Substitutions in a minibinder against a PTS EIIB type-3 domain-containing protein

The target is a PTS EIIB type-3 domain-containing protein.

Target sequence: MKTVMLACSVGISTNVLVRKLQKEIIAQDIEWEVFAVPISEVKEELKQRPVDVLLIGPQSQHYKEELNNLYGEELVISTISAKDYGRMNAENVLKQLLNLL

Starting binder sequence: SEVKGFLLKVDLFLAALLYEHGKTDKEVRERTKEFVGLEMKIYKTYKKSRREGSEELAEEVRRMMKDVYDSLREFAEKLGMGDEFDEIMNN

Modelled complex:
Amino acid sequence: MKTVMLACSVGISTNVLVRKLQKEIIAQDIEWEVFAVPISEVKEELKQRPVDVLLIGPQSQHYKEELNNLYGEELVISTISAKDYGRMNAENVLKQLLNLL
Amino acid sequence: SEVKGFLLKVDLFLAALLYEHGKTDKEVRERTKEFVGLEMKIYKTYKKSRREGSEELAEEVRRMMKDVYDSLREFAEKLGMGDEFDEIMNN
């Protein structure tokens, strides 16, 4: 069981992407937990539960350096490309996740 | 809700801006940070308006949304992305 967290400014656009990604995960018979939080809530959420991968929306990528400095030894942190995010391309995001895990 | 739909569309357009100009245009990257900050303020104010039942805060949210819409449209037009702005924001 892997746990994947997505984060953007307020969590709204990432929730759309999470729903699409969950459909792809089910279709491929993958047992992952995928959820989204606002970028401001990432640190608190990491205190509440283990997370294997954090994907950050391209609009919020400027937060990546701080988060990687704090958590990068045990948490894989990457940015979703502007292309894949703008198109809500859950298939490519799943490919990205499979390469990271 | 109208606020959540608006914020979704702003995020999608910001991703389009970053795709077209994000690597080569520092102003695009800096303005994106500013718009993200404004989104966070809008959503925080929206949640407070709902929690308190405040029409004053709801009106403030609408003003902030209009200001973001107008500013983002102006910036999009400056970059030749007016059609993309209309397609995302008005669909």

All structures here are computer models, and every effect on binding is predicted from them rather than measured.

Round 1. With the starting design as the template, what do L7R, L12F, A15V and K33Y do together? Prediction: The calculation strongly disfavors them. In the template, binder Leu7, Leu12 and Lys33 meet target Ile12, Met88 and His62 respectively, while binder Ala15 only grazes the surface. The variant cannot be placed reliably on the target. A charge beside nonpolar Ile12 is a plausible liability, but no single substitution can be blamed.

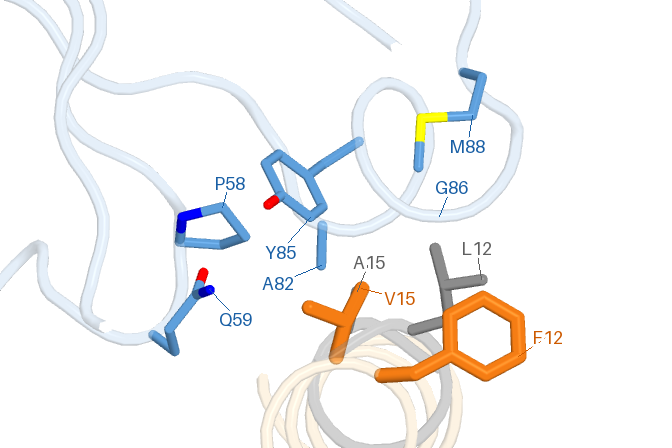
A15V and L12F near target Pro58, Gln59, Ala82, Tyr85, Gly86 and Met88, with old side chains gray, new ones orange and target residues blue. Here and below, any dashes link polar atoms that lie close in one sampled model; the discussion ignores those that don't recur across predictions.

Round 2. How does A15T, in the binder's first helix, fare? Prediction: It is disfavored. Where alanine made only glancing contact, threonine hydrogen-bonds to target Gln59 and presses against Ala82, Tyr85 and Gly86. However, binder Leu8 loses target Val16, suggesting that the extra bulk shifts how the helix sits.

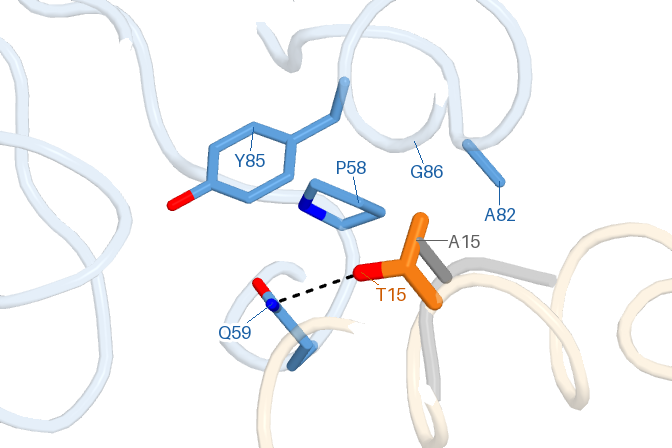
A15T beside target Pro58, Gln59, Ala82, Tyr85 and Gly86.

Round 3. What follows from T32S in the second helix? Prediction: This substitution is strongly disfavored by the calculation. Binder Thr32 rests against target Gln59, whereas serine keeps no lasting contact. Both have a hydroxyl, so threonine's methyl branch probably supplies the useful packing.

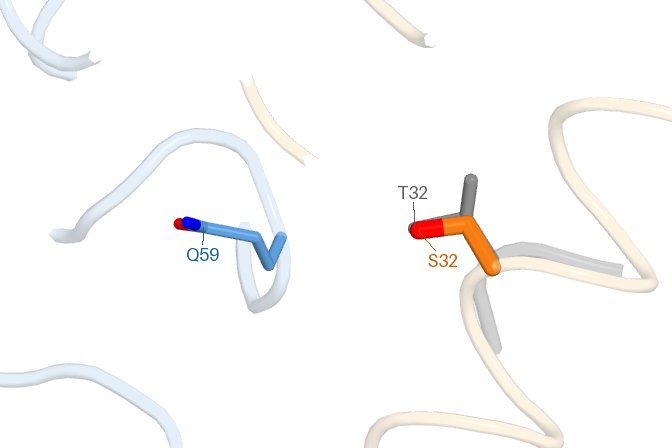
T32S beside target Gln59.

Round 4. How does Y43V, further along that helix, compare with the template? Prediction: The calculation disfavors it. Binder Tyr43 spans target Val10 and Ile12, but valine reaches only Val10. The shorter side chain seems to cover too little of this hydrophobic patch.

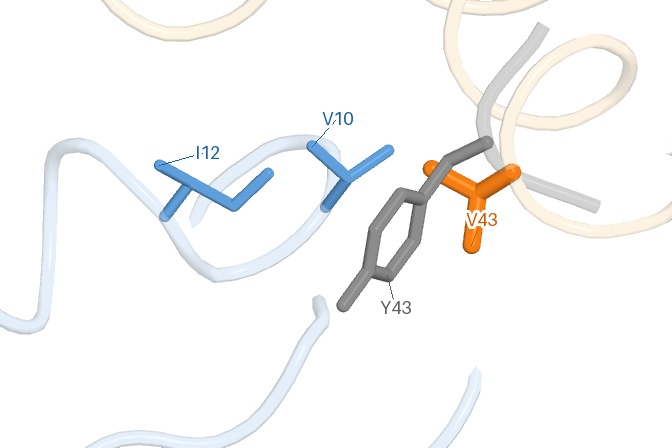
Y43V with target Val10 and Ile12.

Round 5. What is the effect of L7F in the first helix? Prediction: It is favored, and the variant becomes the template. Binder Leu7 touched target Ile12, and phenylalanine reaches Val10 as well. The ring's wider nonpolar coverage apparently outweighs the contacts lost between binder Met40 and target Val10, and between binder Tyr43 and target Ile12.

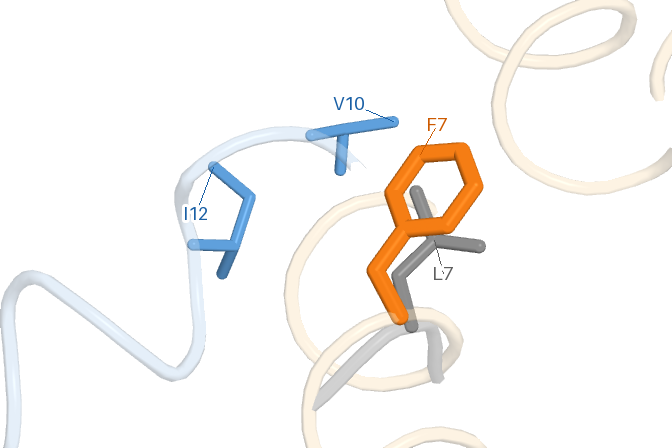
L7F with target Val10 and Ile12.

Round 6. What happens when E2Y, F7L, K33P and D70E are combined? Prediction: The set is strongly disfavored. Binder positions 2 and 70 have no persistent target contact before or after. Binder Leu7 gives up target Val10 and binder Leu12 loses target Met88, although binder Tyr43 regains target Ile12. Proline at 33 still touches target His62 but may distort the second helix, an effect this round does not isolate.

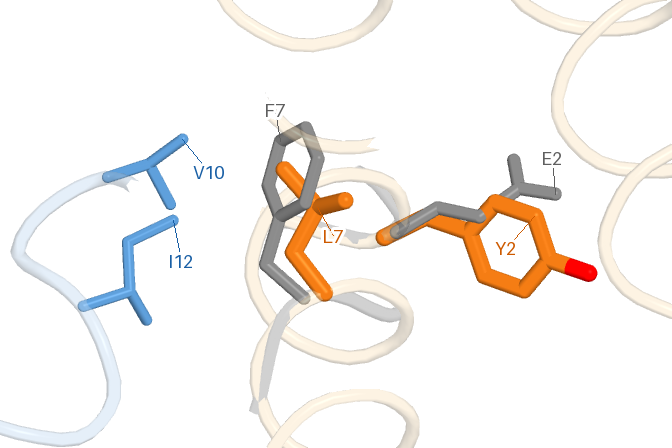
F7L and E2Y, with target Val10 and Ile12.

Round 7. How does the calculation treat V36Y in the second helix? Prediction: It strongly disfavors the substitution. Binder Val36 sits against target Ser9 and Gln59, and with tyrosine there is no dependable model of the complex. The much larger ring may not be accommodated in this template's surroundings.

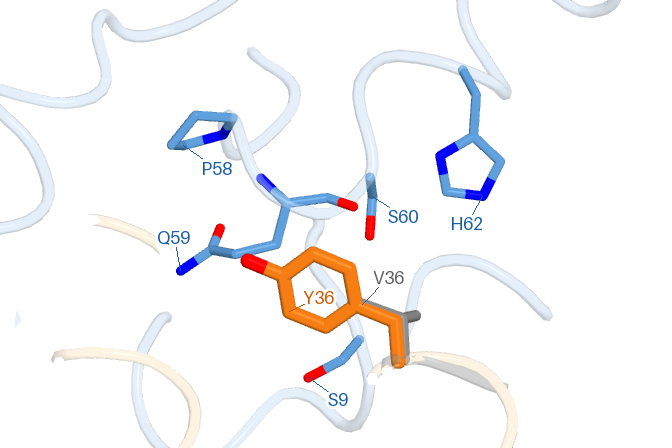
V36Y overlaid on the template's pose, near target Ser9, Pro58, Gln59, Ser60 and His62.

Round 8. What does Y19E do in the first helix? Prediction: The calculation favors it, so it joins Phe7 in the template. Binder Glu19 keeps tyrosine's contacts with target Ala82 and Lys83 and adds a salt bridge to Arg87. A negative charge facing this basic patch is the likely source of the gain.

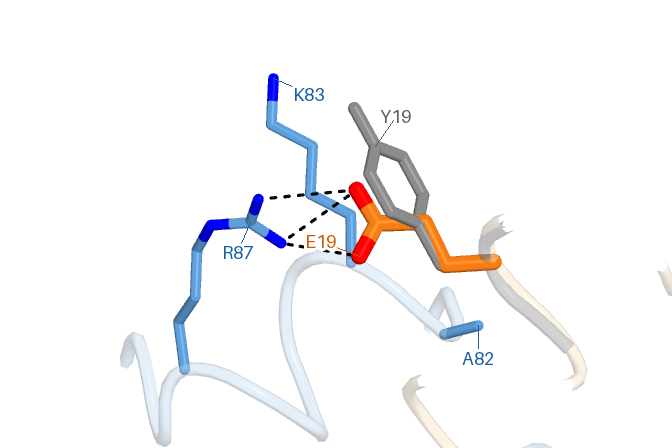
Y19E with target Ala82, Lys83 and Arg87.

Round 9. With Glu19 now in the binder, how does V36Y fare? Prediction: Again it is strongly disfavored. Valine's fit against target Ser9 and Gln59 gives way to a complex too uncertain to interpret. The new salt bridge is evidently not enough to make the ring acceptable.

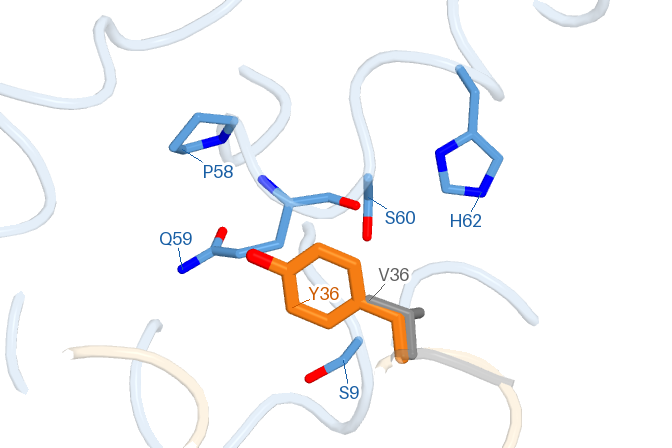
V36Y superimposed on the template's pose, with target Ser9, Pro58, Gln59, Ser60 and His62.

Round 10. What comes of K4Y, F7Y, L18V and Y43K together? Prediction: They are strongly disfavored by the calculation. In the template, binder Lys4, Phe7 and Tyr43 share the target's Val10 and Ile12 patch, and binder Leu18 lies against target Pro58 and Gln59. The variant has no trustworthy placement, so poorer hydrophobic packing is only a guess at the cause.

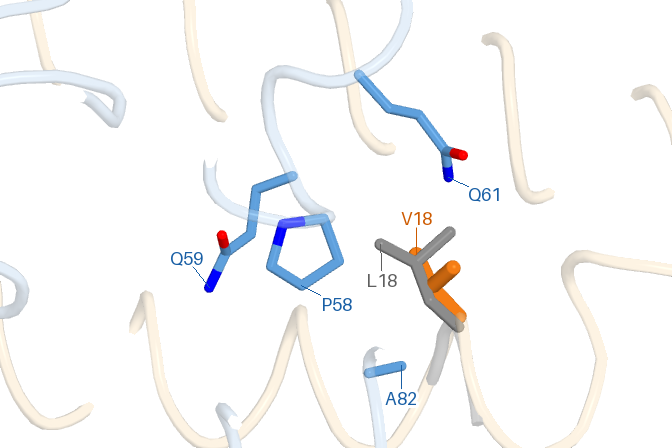
L18V overlaid on the template's pose, near target Pro58, Gln59, Gln61 and Ala82.

Round 11. Where does L14T, in the first helix, leave the design? Prediction: The calculation is essentially indifferent, and the template keeps Leu14. Threonine replaces leucine's packing against target Gln59 with a hydrogen bond. Binder Glu39 and Met40 gain packing against target Ser9, while binder Asp11 loses a hydrogen bond to it. These exchanges appear to cancel.

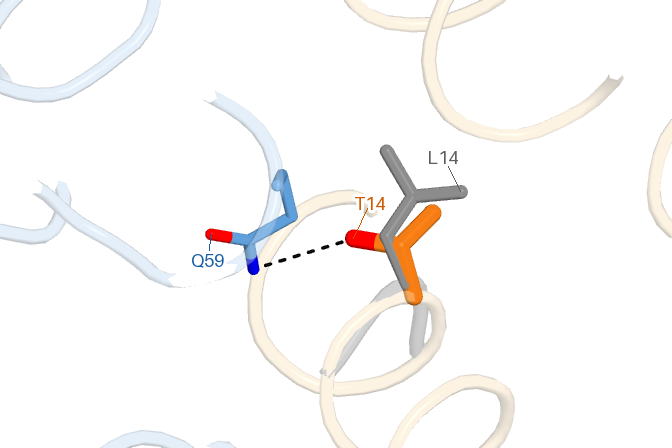
L14T beside target Gln59.

Round 12. What about G5E, also in the first helix? Prediction: It is neither favored nor disfavored, and is not kept. Neither glycine nor glutamate engages the target consistently, which probably explains the tolerance. Binder Glu39 gains packing against target Ser9 without evident benefit.

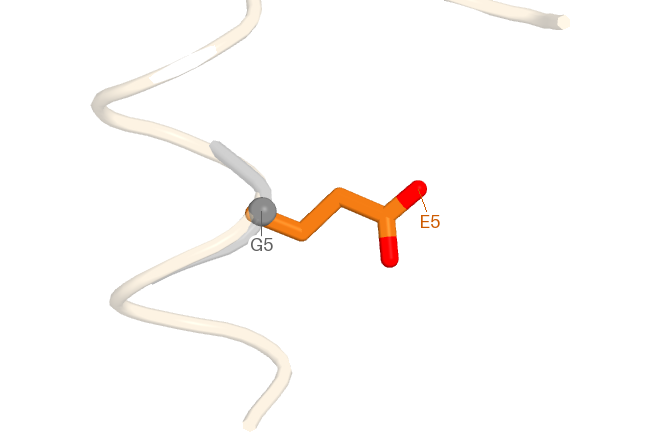
G5E, with no target residue near enough to draw.

Round 13. How does A15M compare with the template? Prediction: Methionine is disfavored. It reaches target Pro58, Gln59, Ala82, Tyr85 and Gly86, but its neighbors pay. The backbone hydrogen bond between binder Asp11 and target Gln59 disappears, binder Leu14 leaves Gln59, and binder Glu19 leaves target Ala82. As with threonine, a larger residue here seems to push other contacts apart.

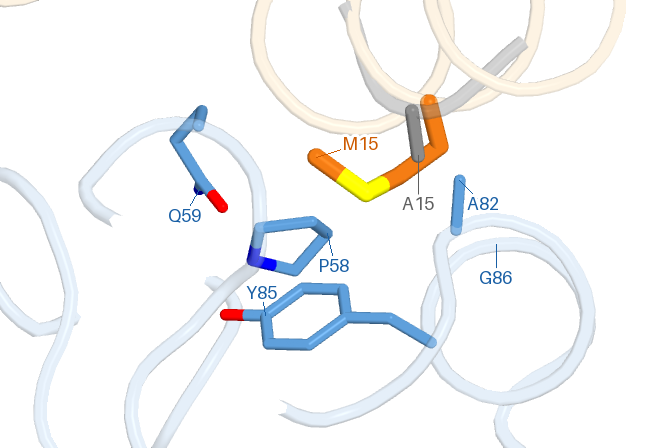
A15M among target Pro58, Gln59, Ala82, Tyr85 and Gly86.

Round 14. What is the joint effect of F7L, L14T, T32V and V36Y? Prediction: The calculation favors the combination, and all four enter the template. Beyond valine's contacts with target Ser9 and Gln59, binder Tyr36 now reaches target Ile39, Ser60, His62 and Tyr63, and hydrogen-bonds to Ser60. Binder Thr14 hydrogen-bonds to target Gln59, and binder Val32 preserves the packing against it. Binder Leu7 keeps target Ile12 but loses Val10. Elsewhere, binder Ala15, Met40 and Tyr43 gain target Tyr85, Ser9 and Ile12 respectively, while binder Asp11 loses its hydrogen bond to Ser9. Since V36Y alone was strongly disfavored twice, its companions presumably help the ring settle, though which of them matters is unresolved.

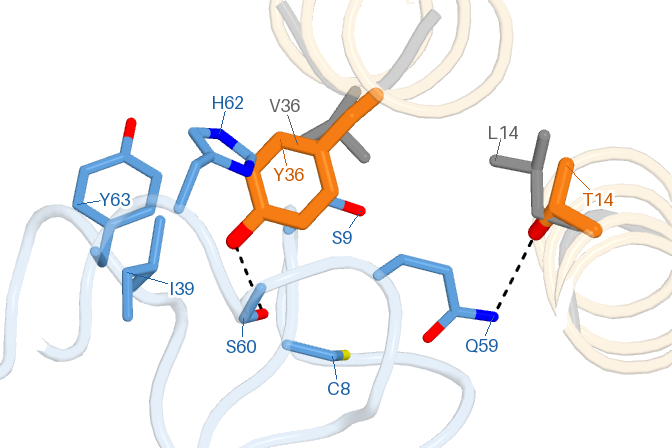
V36Y and L14T with target Cys8, Ser9, Ile39, Gln59, Ser60, His62 and Tyr63.

Round 15. What does E19L do to this template? Prediction: It is disfavored by the calculation. Leucine still touches target Lys83 but loses Ala82 and the salt bridge to Arg87, and binder Ala15 slips from target Tyr85. This supports the inference that position 19 benefits from a negative charge.

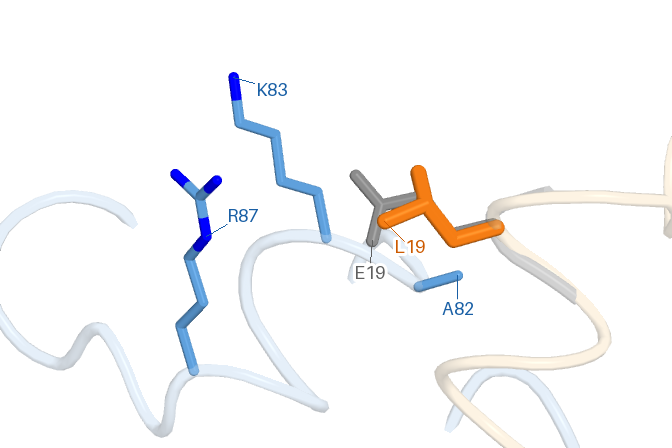
E19L with target Ala82, Lys83 and Arg87.

Round 16. How does K33R fare in the second helix? Prediction: The calculation shows no clear preference, so binder Lys33 stays. Both long, positively charged side chains lie against target His62, and they appear interchangeable there.

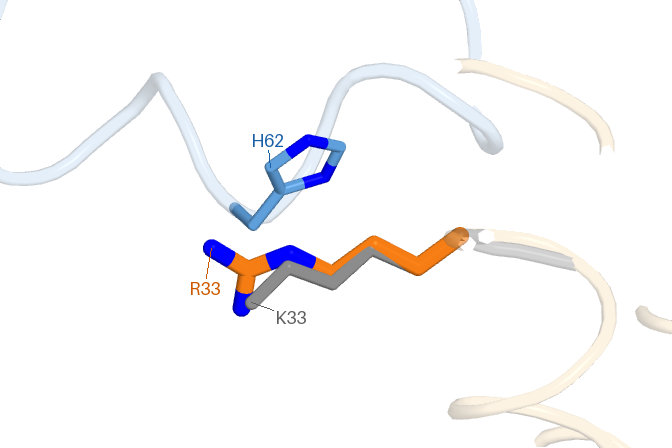
K33R beside target His62.

Round 17. What results from L7P, L8E, E19R and Y36L? Prediction: The calculation strongly disfavors this variant. Binder Pro7 trades target Ile12 for Val10, binder Glu8 keeps target Ser13 but loses Val16, and binder Arg19 brings a like charge near target Arg87. Binder Leu36 retains only target Ser9 and Gln59. Binder Lys4 also loses target Ile12, though binder Asp11 regains its hydrogen bond to target Ser9. Helix strain, repulsion and lost packing could all contribute.

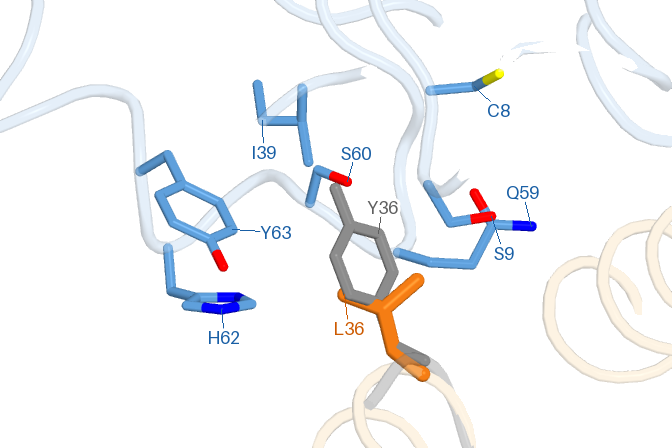
Y36L with target Cys8, Ser9, Ile39, Gln59, Ser60, His62 and Tyr63.

Round 18. How does Y43V behave in the current template? Prediction: Here it is strongly disfavored. As in round 4, valine holds target Val10 but not Ile12, and this time binder Ala15 also loses target Tyr85. The aromatic ring may help steady the interface beyond its own patch.

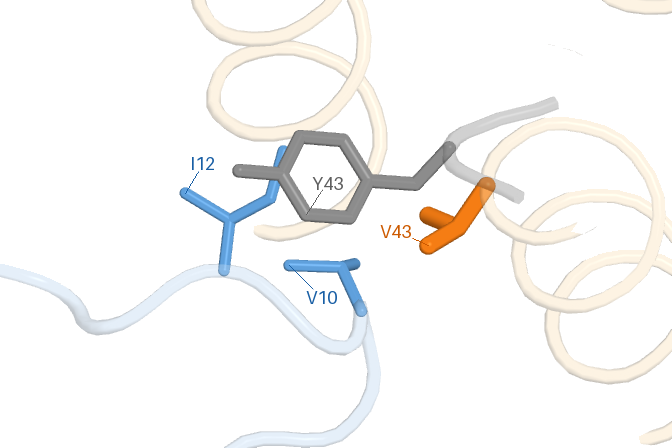
Y43V beside target Val10 and Ile12.

Round 19. What do E19I, K33R, M40L and Y43E do together? Prediction: The group is strongly disfavored. No credible bound arrangement emerges, so the new contacts are unknown. Isoleucine cannot form the salt bridge to target Arg87, glutamate puts a charge where tyrosine covered target Val10 and Ile12, and leucine replaces a methionine that touched target Ser9, Val10 and Ile39. K33R was neutral alone, making the others likelier causes.

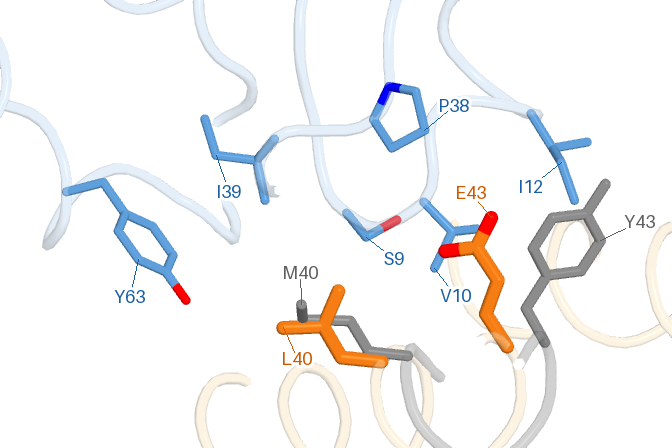
M40L and Y43E with target Ser9, Val10, Ile12, Pro38, Ile39 and Tyr63.

The best design overall is the template from round 14, which the calculation strongly favors over the start and models with a confident interface. It carries L14T, Y19E, T32V and V36Y, with position 7 back at leucine.

Final binder sequence: SEVKGFLLKVDLFTAALLEEHGKTDKEVRERVKEFYGLEMKIYKTYKKSRREGSEELAEEVRRMMKDVYDSLREFAEKLGMGDEFDEIMNN

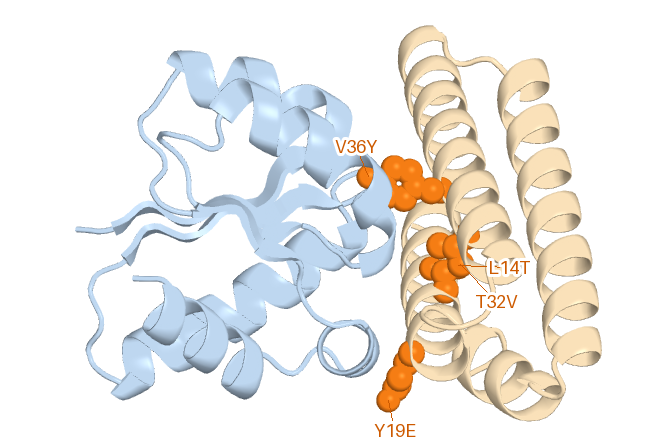
The whole final complex, with the target pale blue, the binder pale orange and side chains that differ from the start as orange spheres.

Against this target, the predictions favor a binder whose first two helices cover the nonpolar patch at target Val10 and Ile12. That calls for a large ring at binder position 43, where tyrosine outperforms valine, and leucine or phenylalanine at 7, supported by binder Lys4 and Met40. Binder Leu8 and Leu12 extend the hydrophobic contact to target Val16 and Met88. Binder Asp11 and Glu39 hydrogen-bond to target Ser13 and Ser9, though neither is tested by substitution.

Around target Gln59, the favored arrangement has binder Leu18, a branched threonine or valine at 32, and Tyr36 reaching target Ser60, His62 and Tyr63. That tyrosine is favored only in the company of binder Leu7, Thr14 and Val32. The predictions also favor glutamate at binder position 19, opposite target Arg87, and accept lysine or arginine at 33, against target His62.

They argue against enlarging binder Ala15, trimming position 32 to serine, shortening Tyr43 or removing the acid at 19. Helix prolines and new charges on the hydrophobic face also look best avoided, although that evidence comes only from combined substitutions.